# Side-chain swaps in a minibinder against ferric nitrobindin-like protein

The target is ferric nitrobindin-like protein from Propionibacteriaceae.

Target sequence: MAFEIPEGLHPDLMGLAWMIGRWEGTGKGSWPGQGEFEYGQQVDFAQNGGPYLHYLSQTFEVDENGTAVKPLSMETGFWRPQSTGDIEVVMCSPEGWSEVWLGKVTGAKIELTTDAVVRTATGSDYTAGHRLYGNVEHDLLWAFDRATSDQPLQPYMWARLQRRAG

Starting binder: SRFEKVKGMNLEELEKYLKKLLEEAEAKPPTPHNLEIIFLIEFIIRFVQFEIKASGNPKAKPSKFILRFMRILFRRQKQ

Every structure and binding effect here is computed, not measured.

## R75H

The starting binder is our reference until a candidate beats it. Its Arg75, on helix 4, forms a salt bridge with target Glu137. Will R75H let it engage the target more strongly?

Result: No, about as strongly, by prediction. His75 only grazes Glu137, so the bridge seems to contribute little.

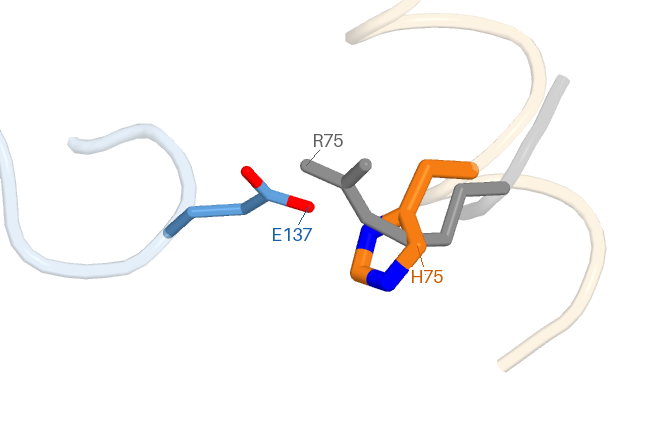
R75H beside target Glu137, with the old side chain gray, the new one orange and target residues blue. Only one of the repeated predictions is pictured each time, with dashes for its possible hydrogen bonds; some don't hold up in repeat predictions, and the text doesn't count them.

## L35A

Binder Leu35, on helix 3, rests against target Thr106. Does L35A leave binding unchanged?

Result: Yes, predicted binding holds. Ala35 just brushes target Thr106, Gly107 and Ala108, suggesting that leucine's extra bulk is dispensable.

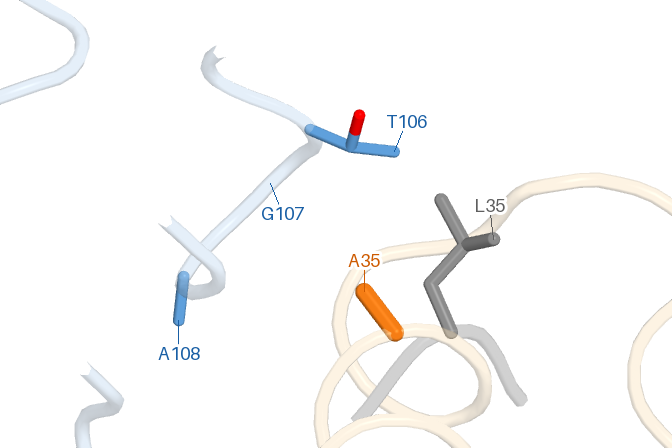
L35A with target Thr106, Gly107 and Ala108.

## F47Y

Binder Phe47, on helix 3, lies against target Trp158. Is this binder improved by F47Y?

Result: It appears not; the prediction hardly moves. Tyr47 also meets Trp158, and its hydroxyl brings no evident benefit.

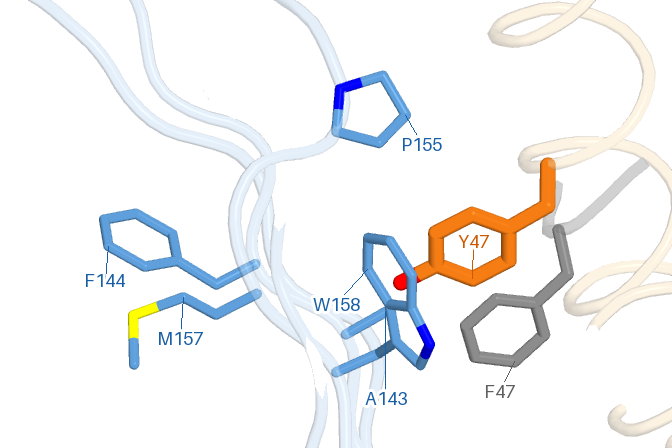
F47Y near target Ala143, Pro155 and Trp158.

## R46K

On helix 3, binder Arg46 hydrogen-bonds to target His130, leans on Leu132 and forms a salt bridge with Asp145. Will R46K strengthen the binder's hold?

Result: Yes, the predicted hold is far stronger, and this candidate becomes the reference. Lys46 keeps those partners and adds target Ala143. Elsewhere, binder Phe50 gains target Lys28, while binder Arg76 loses target Glu137. Lysine's compact charged tip may fit this site better than arginine's broad guanidinium group.

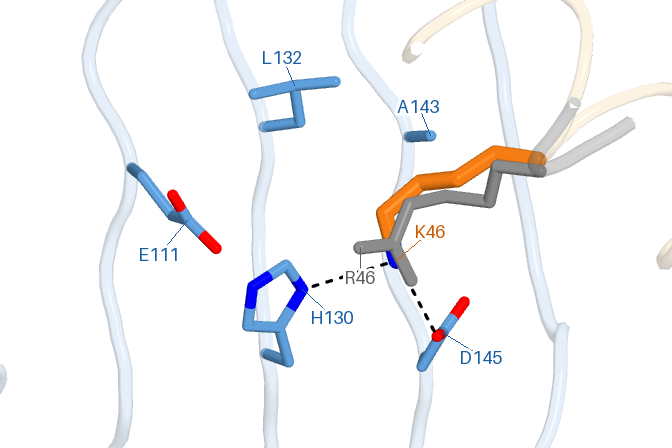
R46K among target His130, Leu132, Ala143 and Asp145.

## R76L

Binder Arg76, on helix 4, now has no lasting partner on the target. Does R76L leave binding unchanged?

Result: No, predicted binding goes up, and R76L joins R46K in the reference. Leu76 only skims target Val136 and Glu137. However, binder Glu36 now meets Val136 and hydrogen-bonds to the Glu137 backbone, and binder Phe39 reaches target Leu141. The benefit may be indirect, with neighboring parts of the interface settling closer.

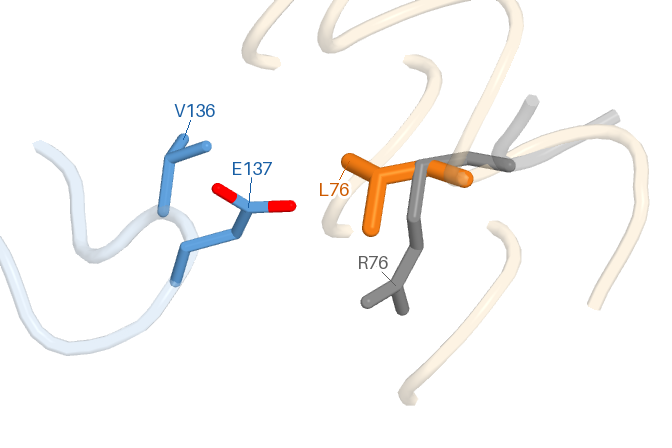
R76L beside target Val136 and Glu137.

## F47V

Return to binder Phe47, whose ring contacts target Trp158. Is this binder improved by F47V?

Result: It appears so, with a large predicted gain, and the swap enters the reference. Val47 still touches Trp158. Binder Leu76 gains target Glu137, while binder Lys46 loses target Leu132 and binder Ala54 loses target Glu36. These shifts do not readily explain so large a gain; perhaps a smaller side chain relieves crowding against the target's strands.

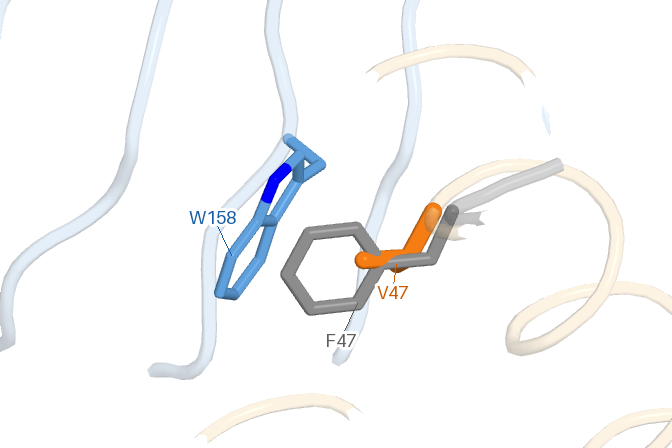
F47V with target Trp158.

## F65D

Binder Phe65 meets target Trp158 from helix 4. Will F65D let the binder engage the target more strongly?

Result: No, about as strongly in the model. Asp65 stays against Trp158 and forms a salt bridge with target Lys28. The new charge pair may merely offset the loss of a hydrophobic ring.

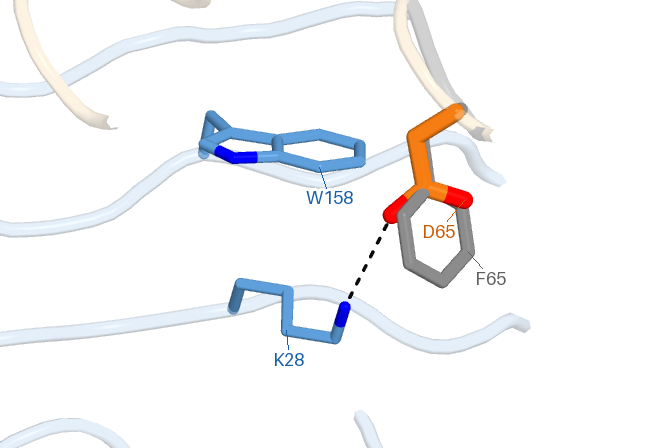
F65D with target Lys28 and Trp158.

## R68E

Binder Arg68, on helix 4, makes glancing contact with another positive residue, target Arg160. Does reversing the charge with R68E leave binding unchanged?

Result: Yes, computed binding stays level. Glu68 likewise scarcely reaches Arg160, probably too loose an encounter for either charge to matter much.

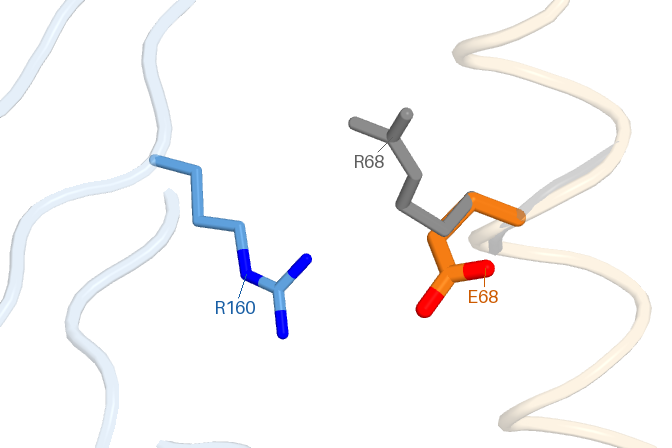
R68E near target Arg160.

## F50E

On helix 3, binder Phe50 nestles among target Lys28, Gly29, Ser30, Pro155, Tyr156 and Trp158. Is this binder improved by F50E?

Result: It appears not; predicted binding worsens, and Phe50 stays. Glu50 touches Gly29, Pro155 and Trp158 and hydrogen-bonds to Trp158 and to Ser30, including its backbone, but gives up Lys28 and Tyr156. Binder Ala54 regains target Glu36. The hydrogen bonds probably cannot repay the cost of removing the ring and partly burying a charge.

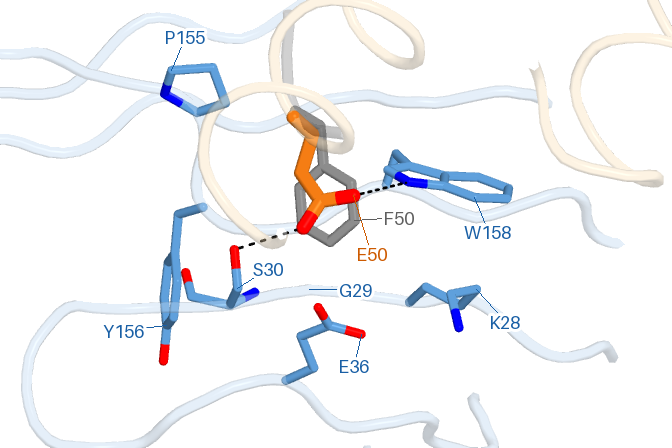
F50E among target Lys28, Gly29, Ser30, Pro155, Tyr156 and Trp158.

## L40F

Binder Leu40, on helix 3, sits against target Val136. Will L40F make the binder grip more tightly?

Result: No, the predicted grip is similar. Phe40 reaches target Leu141 as well as Val136, but binder Phe69 loses target Arg160. The two changes may cancel.

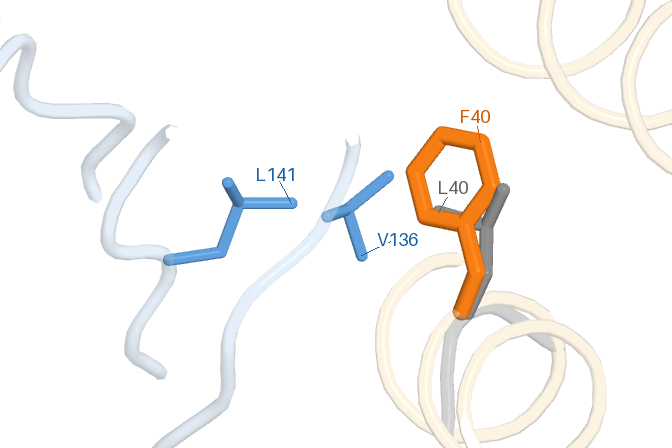
L40F with target Val136 and Leu141.

## K53Q

Binder Lys53, on helix 3, lies along target Gln154 and Pro155. Does K53Q leave binding unchanged?

Result: Yes, essentially unchanged in the prediction. Gln53 retains only Gln154, suggesting that neither the positive charge nor this contact with Pro155 is essential.

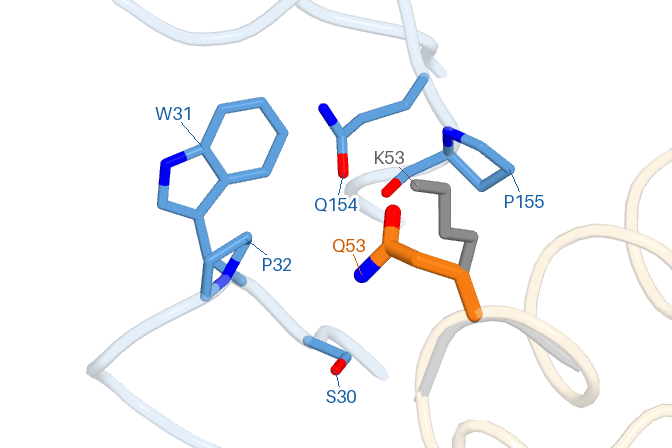
K53Q near target Gln154 and Pro155.

## V47Y

The reference has Val47 against target Trp158. Is this binder improved by V47Y?

Result: It appears not; predicted binding worsens sharply, and Val47 stays. Tyr47 touches Trp158 and binder Lys46 regains target Leu132, but binder Phe50 loses target Tyr156 and binder Phe65 loses Trp158. The ring plausibly crowds its neighbors out of place. Tyrosine probably looked harmless earlier because it replaced a similarly bulky phenylalanine.

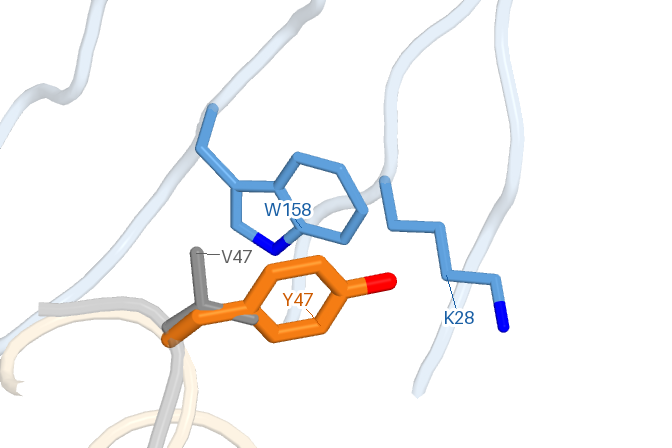
V47Y with target Lys28 and Trp158.

## V47L

Start again from binder Val47 on target Trp158. Will V47L let the binder engage the target more strongly?

Result: No, about as strongly, as computed. Leu47 keeps the Trp158 contact. The site seems to accept a somewhat larger aliphatic side chain more readily than either aromatic ring.

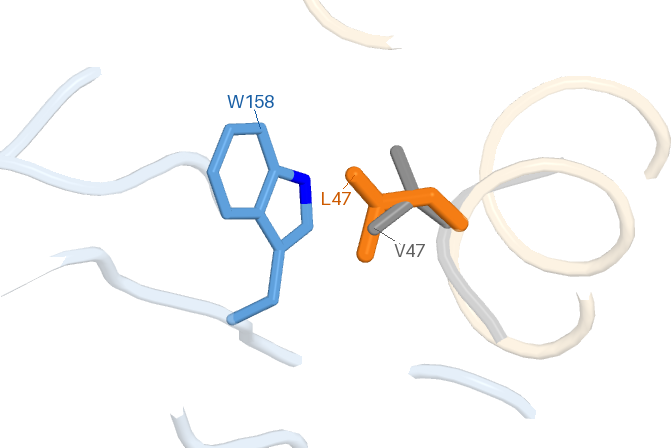
V47L beside target Trp158.

## F65W

Binder Phe65 also presses against target Trp158. Does enlarging its ring system with F65W leave binding unchanged?

Result: Yes, modelled binding is much the same. Trp65 keeps that contact and adds none. Since aspartate serves about equally well, this position appears undemanding.

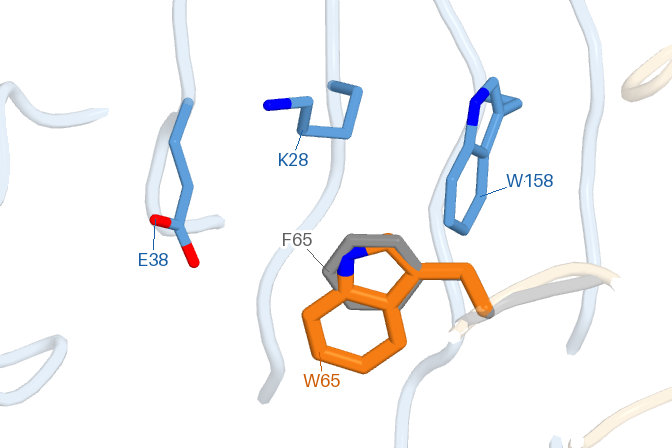
F65W near target Lys28, Glu38 and Trp158.

## E42L

Binder Glu42, on helix 3, forms a salt bridge with target Lys109. Is this binder improved by E42L?

Result: It appears not; predicted binding stays put. Leu42 loses the bridge and only grazes target Lys109 and Leu132. Water competes for charged groups, which may explain why this pair seems worth so little.

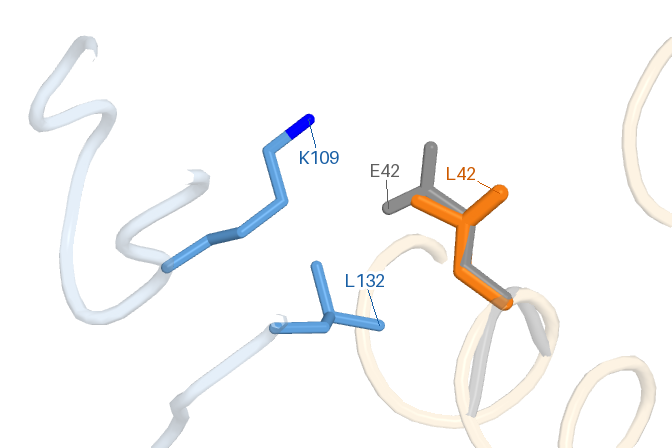
E42L with target Lys109 and Leu132.

## E36Q

Binder Glu36, on helix 3, touches target Val136 and hydrogen-bonds to the backbone of target Glu137. Will E36Q strengthen the interaction?

Result: No, it is predicted to be about as strong. Gln36 keeps Val136 and bonds instead to the backbone of target Asn135, while binder Leu76 loses Glu137. One backbone hydrogen bond may stand in for the other.

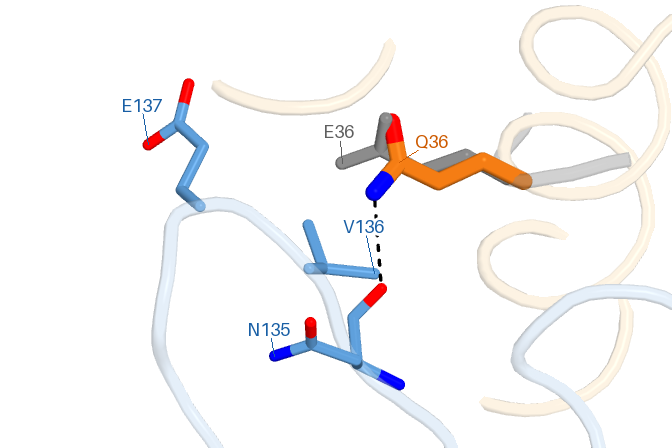
Binder swap E36Q beside target Asn135, Val136 and Glu137.

## F43W

Binder Phe43, on helix 3, covers target Leu141, Trp142, Ala143 and Trp158. Does F43W leave binding unchanged?

Result: Yes, the prediction is about level. Trp43 adds a hydrogen bond to the Trp142 backbone but loses Ala143. Binder Phe69 and Ile72 also part from target Arg160 and Glu137, respectively, so lost packing may offset the new bond.

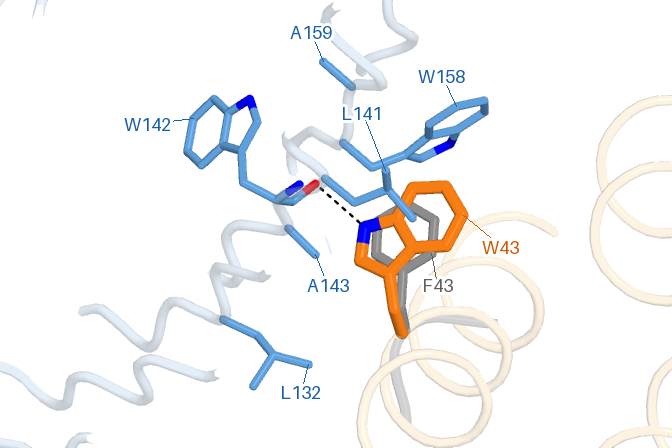
F43W among target Leu141, Trp142, Ala143 and Trp158.

## R75P

Binder Arg75 still forms its salt bridge with target Glu137. Is this binder improved by R75P?

Result: It appears not; computed binding hardly changes. Pro75 makes no persistent target contact, binder Ile72 and Leu76 leave Glu137, and binder Glu36 comes near that like charge. Proline tends to disrupt helices, so the tolerance suggests that this end of helix 4 contributes little directly.

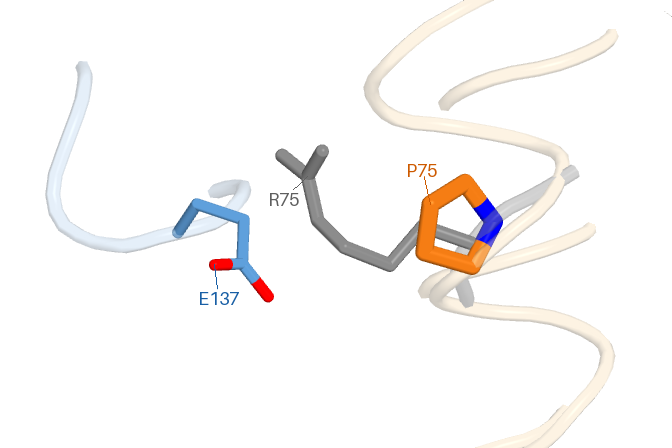
R75P near target Glu137.

## What this target wants from a binder

The best candidate carries R46K, F47V and R76L. It is predicted to bind far better than the starting binder, and its interface is modelled with confidence.

Final binder: SRFEKVKGMNLEELEKYLKKLLEEAEAKPPTPHNLEIIFLIEFIIKVVQFEIKASGNPKAKPSKFILRFMRILFRLQKQ

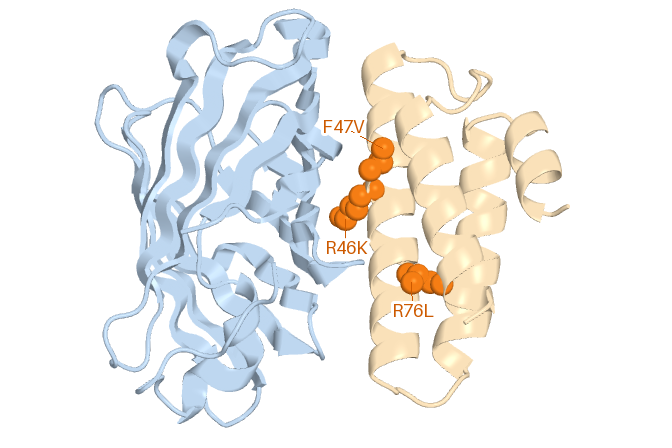
The final complex, with the target pale blue, the binder pale orange and the side chains from R46K, F47V and R76L as orange spheres.

The predictions favor a binder that lays helix 3 across the target's strands, with binder Phe39, Phe43 and Phe50 supplying broad aromatic contact. Position 50 prefers phenylalanine to glutamate, and position 43 also accepts tryptophan. The case for Phe39 rests on contacts alone.

At binder position 46, they favor lysine over arginine, facing target His130 and Asp145. At position 47, they favor a modest aliphatic side chain, valine or leucine, against target Trp158. On helix 4, leucine beats arginine at position 76, possibly indirectly.

Binder positions 35, 36, 40, 42, 53, 65, 68 and 75 tolerate the individual swaps tried, and adding or removing their salt bridges makes little predicted difference. What the predictions advise against is an aromatic ring at position 47, or trading the ring at position 50 for a negative charge, even one that brings new hydrogen bonds.